# Nanobody substitutions against a DUF2513 protein

The target is a DUF2513 domain-containing protein from Pseudoruminococcus massiliensis.

Target sequence: MKLNYDCVRDVLLKLEEILTCEYSDGTISIESINIDNLYQALSDDYSVEDIFYSAYNLEQAGFLDANFLFGDGRIVDGVIFNITYSGHQFLQQIRPKTVWDKSKSVFKNIGTISVDIIKSVTSTILTDTINHYIHLPDSSNST

Starting nanobody (both chains are numbered sequentially): QVQLVESGGGLVQPGRSLRLSCAASGYIFKNGSRAWYRQAPGKQRELVASISGSGRTYYADSVKGRFTISRDNGKNTVYLQMNSLKPEDTAVYYCNVNMSNYWGQGTQVTVSS

Predicted starting complex, target first:
Amino acid sequence: MKLNYDCVRDVLLKLEEILTCEYSDGTISIESINIDNLYQALSDDYSVEDIFYSAYNLEQAGFLDANFLFGDGRIVDGVIFNITYSGHQFLQQIRPKTVWDKSKSVFKNIGTISVDIIKSVTSTILTDTINHYIHLPDSSNST
Amino acid sequence: QVQLVESGGGLVQPGRSLRLSCAASGYIFKNGSRAWYRQAPGKQRELVASISGSGRTYYADSVKGRFTISRDNGKNTVYLQMNSLKPEDTAVYYCNVNMSNYWGQGTQVTVSS
Repeated sequence: MKLNYDCVRDVLLKLEEILTCEYSDGTISIESINIDNLYQALSDDYSVEDIFYSAYNLEQAGFLDANFLFGDGRIVDGVIFNITYSGHQFLQQIRPKTVWDKSKSVFKNIGTISVDIIKSVTSTILTDTINHYIHLPDSSNST
Repeated sequence: QVQLVESGGGLVQPGRSLRLSCAASGYIFKNGSRAWYRQAPGKQRELVASISGSGRTYYADSVKGRFTISRDNGKNTVYLQMNSLKPEDTAVYYCNVNMSNYWGQGTQVTVSS
């Protein structure tokens, strides 16, 4: 199963949008997101396998606090409680479209990628992008 | 903290039906998932059925078509309707919430003539 890097990013963006807390009956309920809700939000763009595999890999990388249920060697259910601190840092890295589009040029040349590769490449490109904007008047080392 | 109480097990003849219940208390997850596992003597605990927060179900191949999982969110209760029971279904049945590490005592189901 190959990781779909666009799906990885869109899963995190969607989770940031839909994770909520509820108050009812004198208690605060943390409204966990079932992976079905995530699938419904993304199914026009991605297969169920891409969505579930992306969410699972994000959890394995420490970016989601989630539990997954396996049946017959496949993900059959999942509950996502939160995006972790590291997950939010990663999301801020991959959110800018300029950084993401430049990163995808690298991903296409590598072929098979992991969440760690996405993190490394986007971190490097984000740093280069920031340096470009900060140092634009000085980038040429004018005489 | 979650407390789980399974009930409804018993001794039945092959071909008969049982309905298991599991009451959960101690916390509230309205969109959480529920599952039934079973453990036969000398075997590992195995997933039998699950129902997601949205109502999507999964069944192990050994029980598909015979078992039905359902839930009542108002009572924090999950059910397992077990029809056409076979001796191979003999096990202690456990419910689980949100794929957690919390387990109850289970309920014994024995299918034998």

None of these binders has been made or tested, and all structures and binding effects are predictions.

## The binder's loops facing the target's strands

Trial 1. What does N98K, in the binder's CDR3, do?

Prediction: It scores below the starting design. Asn98 forms a backbone hydrogen bond with the target's strand residue Asn67. Lysine could in principle keep that bond, but the variant has no reliable modelled pose, so the cause is unclear.

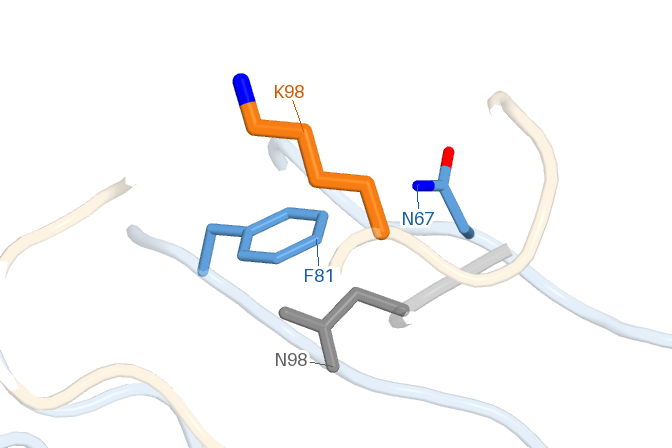
N98K near target Asn67 and Phe81, with the old side chain gray, the new one orange and target residues blue. Dashes in these pictures mark polar contacts in a single prediction; some don't hold up in repeat predictions, and the text doesn't count them.

Trial 2. How does Y58D fare in CDR2?

Prediction: It is a poorer predicted binder than the start. Tyr58 lies against target Gly71 and Val76 and hydrogen-bonds to Asp72. The variant's placement is uncertain, but aspartate plausibly suffers from losing the ring and bringing negative charge near Asp72.

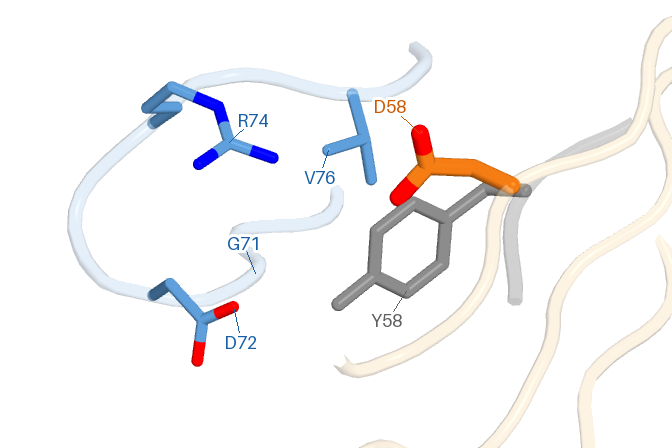
Y58D with target Gly71, Asp72, Arg74 and Val76.

Trial 3. What comes of S33R, in CDR1?

Prediction: The start scores above it. Ser33 only grazes target Asn34, Asp77 and Val79. Arginine might pair with Asp77, yet no dependable pose emerges, perhaps because it is too bulky here.

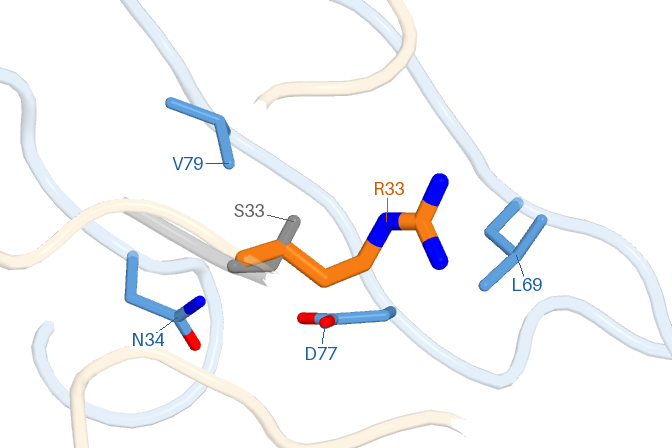
S33R, laid onto the earlier design's pose, with target Asn34, Leu69, Asp77 and Val79.

Trial 4. What happens with N31G+Y58S, in CDR1 and CDR2?

Prediction: This pair scores below the start. Asn31 only brushes target Ser32 and Asn34, while serine at 58 keeps a hydroxyl without tyrosine's reach or flat surface. The pose is uncertain, and either substitution could be responsible.

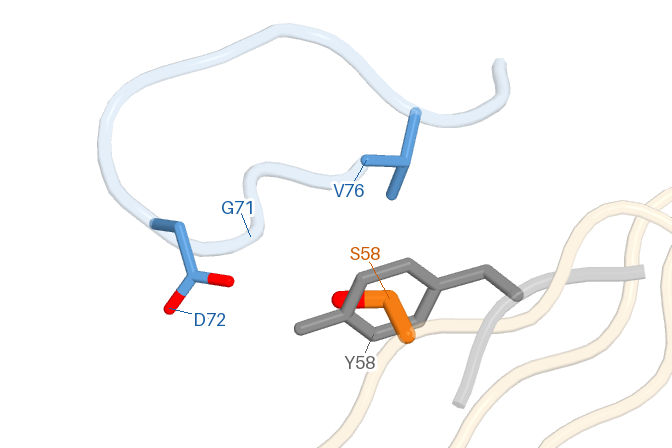
Y58S with target Gly71, Asp72 and Val76.

Trial 5. And with I28V+Y58I, in the same two loops?

Prediction: The result is a poorer predicted binder than the start, without a trustworthy pose. The binder's Ile28 has no lasting target contact to lose. Isoleucine at 58 is hydrophobic, but its side chain cannot hydrogen-bond to target Asp72.

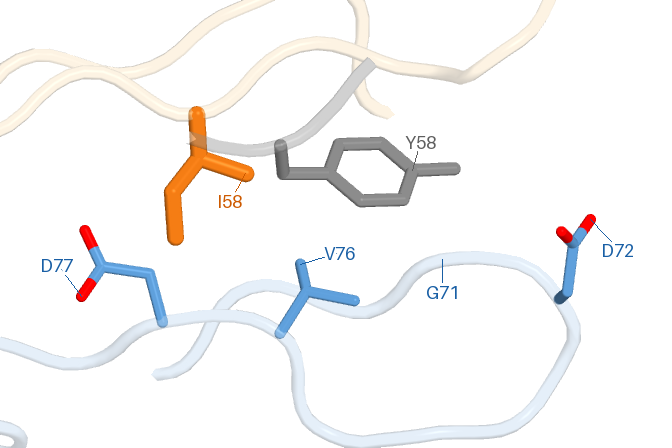
Y58I with target Gly71, Asp72, Val76 and Asp77.

Trial 6. Where does N31Y+Y58Q land?

Prediction: It scores below the start, which remains the best design so far. Position 31 gains bulk, while glutamine at 58 offers hydrogen bonding without a ring. The pose is again unresolved. Together, these replacements suggest that tyrosine's combination of ring and hydroxyl matters, though only Y58D tests the position alone.

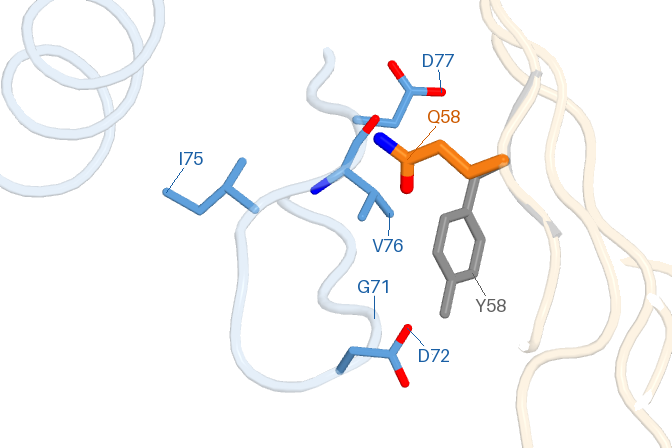
Y58Q, laid onto the earlier design's pose, with target Gly71, Asp72, Ile75, Val76 and Asp77.

## Around the target's Asp36, Leu69 and Ile30

Trial 7. What is the effect of S54L+M99F, in CDR2 and CDR3?

Prediction: The pair scores far above the start, and both substitutions are carried forward. Leu54 gives up serine's hydrogen bond to the target's helix residue Asp36 but still rests against it. Phe99 covers the same target residues as methionine: Asn67 to Leu69 and Asp77 to Val79. A rigid ring may fill this partly hydrophobic patch better, but the contacts do not show which substitution drives the gain.

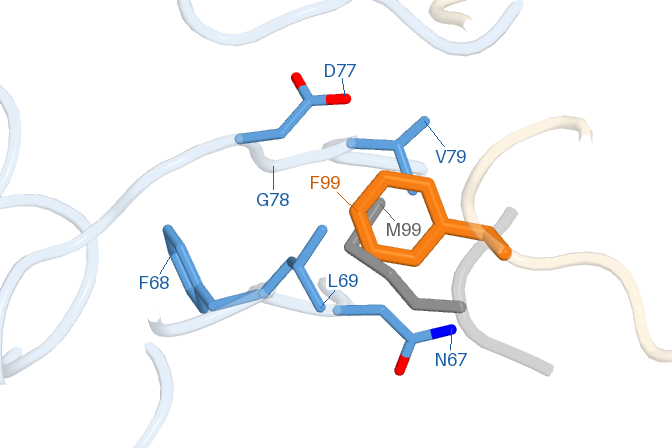
M99F with target Asn67, Phe68, Leu69, Asp77, Gly78 and Val79.

Trial 8. How does adding G32S to the binder's CDR1 turn out?

Prediction: It makes a better predicted binder and becomes the best design so far. Neither glycine nor serine here touches the target consistently. Elsewhere, Phe29 gains packing on target Ile30, Tyr58 on Asp72, and Phe99 forms a backbone hydrogen bond with Asn67. Serine is less flexible than glycine and may help indirectly by steadying the loop.

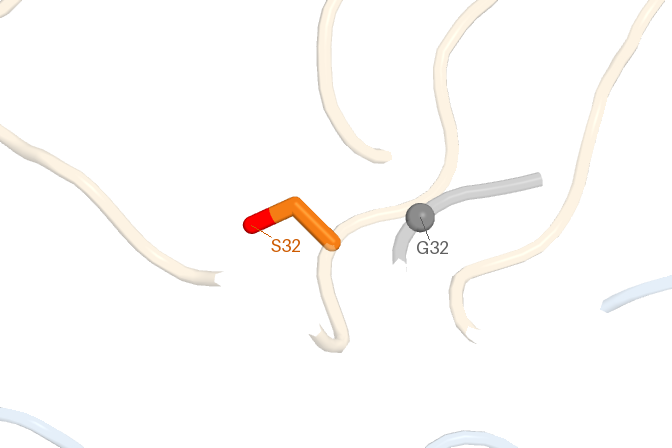
G32S, with no target residue close enough to be drawn.

Trial 9. What follows from F29Y+F99V, in CDR1 and CDR3?

Prediction: The variant scores far below the best design so far. Tyr29 loses phenylalanine's contact with target Ile30. Val99 keeps the backbone bond to Asn67 and packs against Asn67 and Leu69, but no longer reaches Asp77. The binder's Asn31 and Ser33 also lose hydrogen bonds to target Ser32 and Asn34. Valine may be too small, though its effect cannot be separated from that of Tyr29.

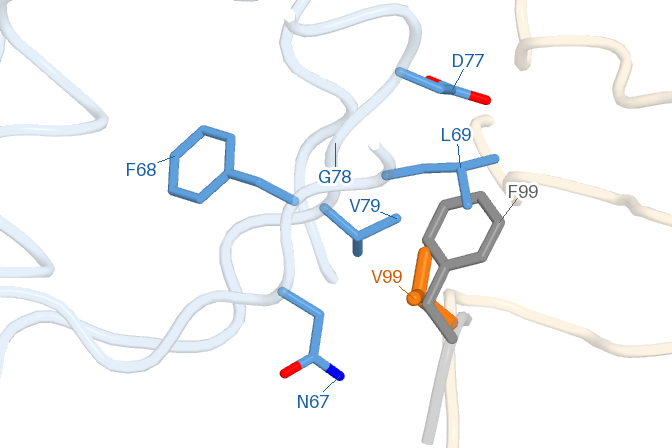
F99V with target Asn67, Phe68, Leu69, Asp77, Gly78 and Val79.

Trial 10. What does S33L+Y58R, in CDR1 and CDR2, bring?

Prediction: This is a far poorer predicted binder than the best design so far. Leu33 trades serine's hydrogen bonds to target Asn34 and Asp77 for packing on Val79. Arg58 forms a salt bridge with Asp77 and a hydrogen bond to Val76's backbone, but leaves Gly71 and Asp72. Nearby, the binder's Ser52 and Leu54 lose their hold on Asp36. The new contacts apparently cannot offset the disrupted network.

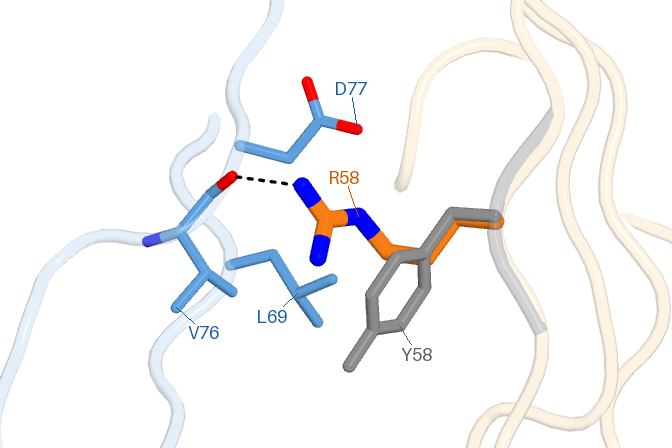
Y58R, with the old binder laid onto the new pose, beside target Leu69, Val76 and Asp77.

## CDR2 and CDR3 along the helix and strands

Trial 11. How does L54K compare, in CDR2?

Prediction: The best design so far scores above it. Lysine might seem a natural partner for target Asp36, but it hydrogen-bonds to Gln40 instead, giving up leucine's packing on Asp36. Tyr58's packing on Asp72 and Phe99's backbone bond to Asn67 also disappear. Nonpolar contact with the helix seems more useful here than added charge.

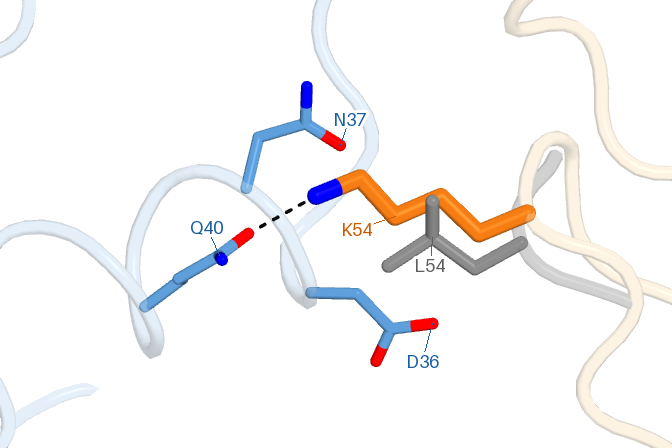
L54K with target Asp36, Asn37 and Gln40.

Trial 12. What difference does S50T make, also in CDR2?

Prediction: It is a poorer predicted binder than the best design so far. Serine scarcely reaches target Leu69, whereas threonine, with its extra methyl group, presses against it. However, Tyr58 stops packing on Asp72, and Phe99 loses its backbone bond to Asn67. The added bulk may nudge the binder out of position.

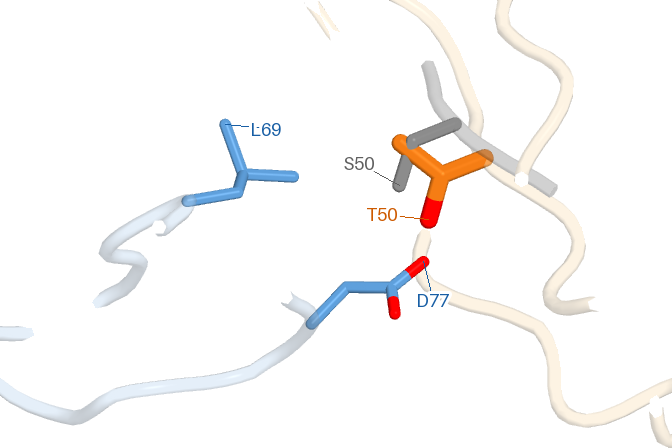
S50T with target Leu69 and Asp77.

Trial 13. What about N98D+F99L, both in CDR3?

Prediction: They score below the best design so far. Asp98 keeps asparagine's backbone bond to target Asn67 and its packing on Val79 and Phe81. Leu99 retains phenylalanine's contacts and adds Asn67, Phe68 and Gly78 to its packing. Elsewhere, Asn31 loses its bond to target Ser32, and Tyr58 its packing on Asp72. Charge against hydrophobic residues or loss of the ring could be the cost, but the local contacts do not settle it.

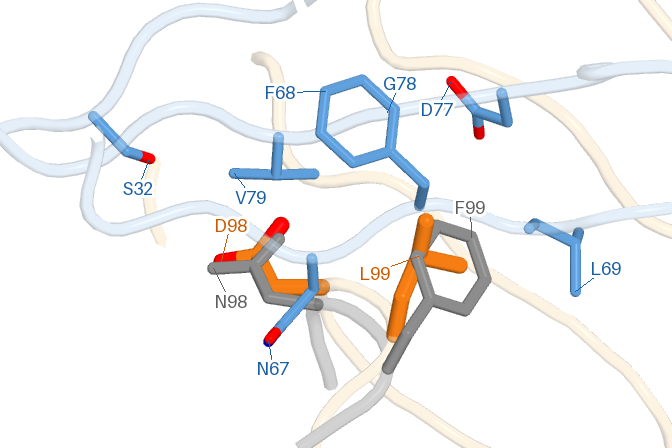
N98D+F99L with target Ser32, Asn67, Phe68, Leu69, Asp77, Gly78 and Val79.

Trial 14. How does S50M+R56M perform in CDR2?

Prediction: It scores far below the best design so far. Met50 reaches target Asp77. Met56 lies against Asp36 but loses arginine's salt bridge to it and the hydrogen bond to Val76's backbone. The binder's Phe29, Asn31 and Tyr58 also lose contacts. Uncharged methionine probably suits this acidic surface poorly, although crowding at 50 may contribute.

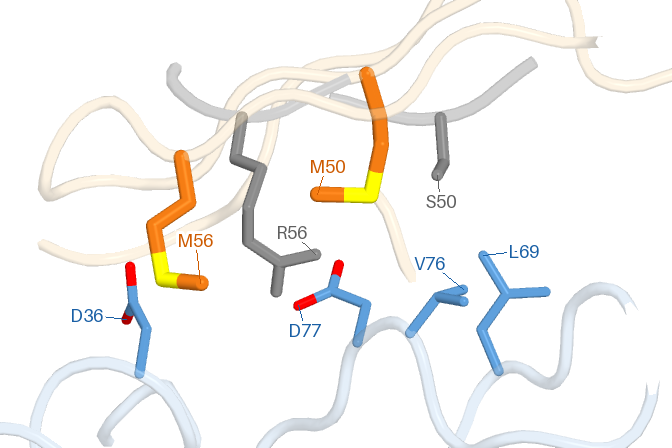
S50M+R56M with target Asp36, Leu69, Val76 and Asp77.

## Near the target's Glu31 and Asn67

Trial 15. What results from F29S+S100T, in CDR1 and CDR3?

Prediction: This is a better predicted binder than the best design so far, and both substitutions are kept. Ser29 exchanges packing on target Ile30 for a hydrogen bond to Glu31, which the binder's Tyr27 now also contacts and hydrogen-bonds. Thr100, like serine, only skims Asn67. Leu54 adds packing on Gln40, while Phe99 loses its backbone bond to Asn67. A smaller residue at 29 may let CDR1 settle against Glu31, but neither substitution is tested alone.

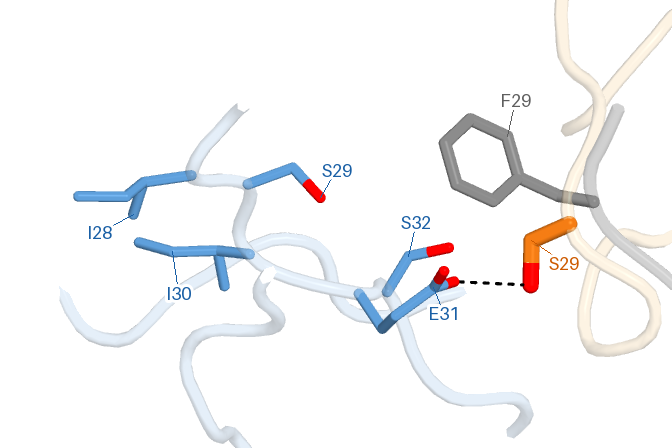
F29S with target Ile28, Ser29, Ile30, Glu31 and Ser32.

## The whole interface

The best design overall carries F29S+G32S+S54L+M99F+S100T. It scores far above the start and has a confidently modelled interface.

Final sequence: QVQLVESGGGLVQPGRSLRLSCAASGYISKNSSRAWYRQAPGKQRELVASISGLGRTYYADSVKGRFTISRDNGKNTVYLQMNSLKPEDTAVYYCNVNFTNYWGQGTQVTVSS

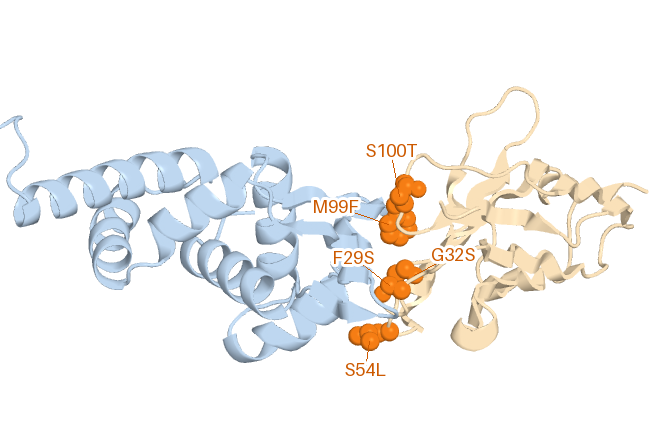
The final complex, with the target pale blue, the binder pale orange and side chains that differ from the start as orange spheres.

The predictions favor hydrogen-bond donors facing the target's acidic residues. On the binder, these are Tyr27 and Ser29 at Glu31, Ser33 at Asn34 and Asp77, and Ser52 and the positively charged Arg56 at Asp36. The binder's Asn31 adds a bond to the backbone of target Ser32.

They also favor well-fitted packing: Tyr58's ring over target Gly71, Asp72 and Val76, Phe99 and framework Leu47 on Leu69, Leu54 along the helix, and neutral Asn98 over Val79 and Phe81. Serine is preferred to glycine at binder position 32, despite making no steady contact.

The modelled results argue against replacing Tyr58, enlarging Ser33 or Ser50, or putting lysine at 54 or 98. Less certainly, because those substitutions came in pairs, they discourage removing Arg56's charge or Phe99's ring.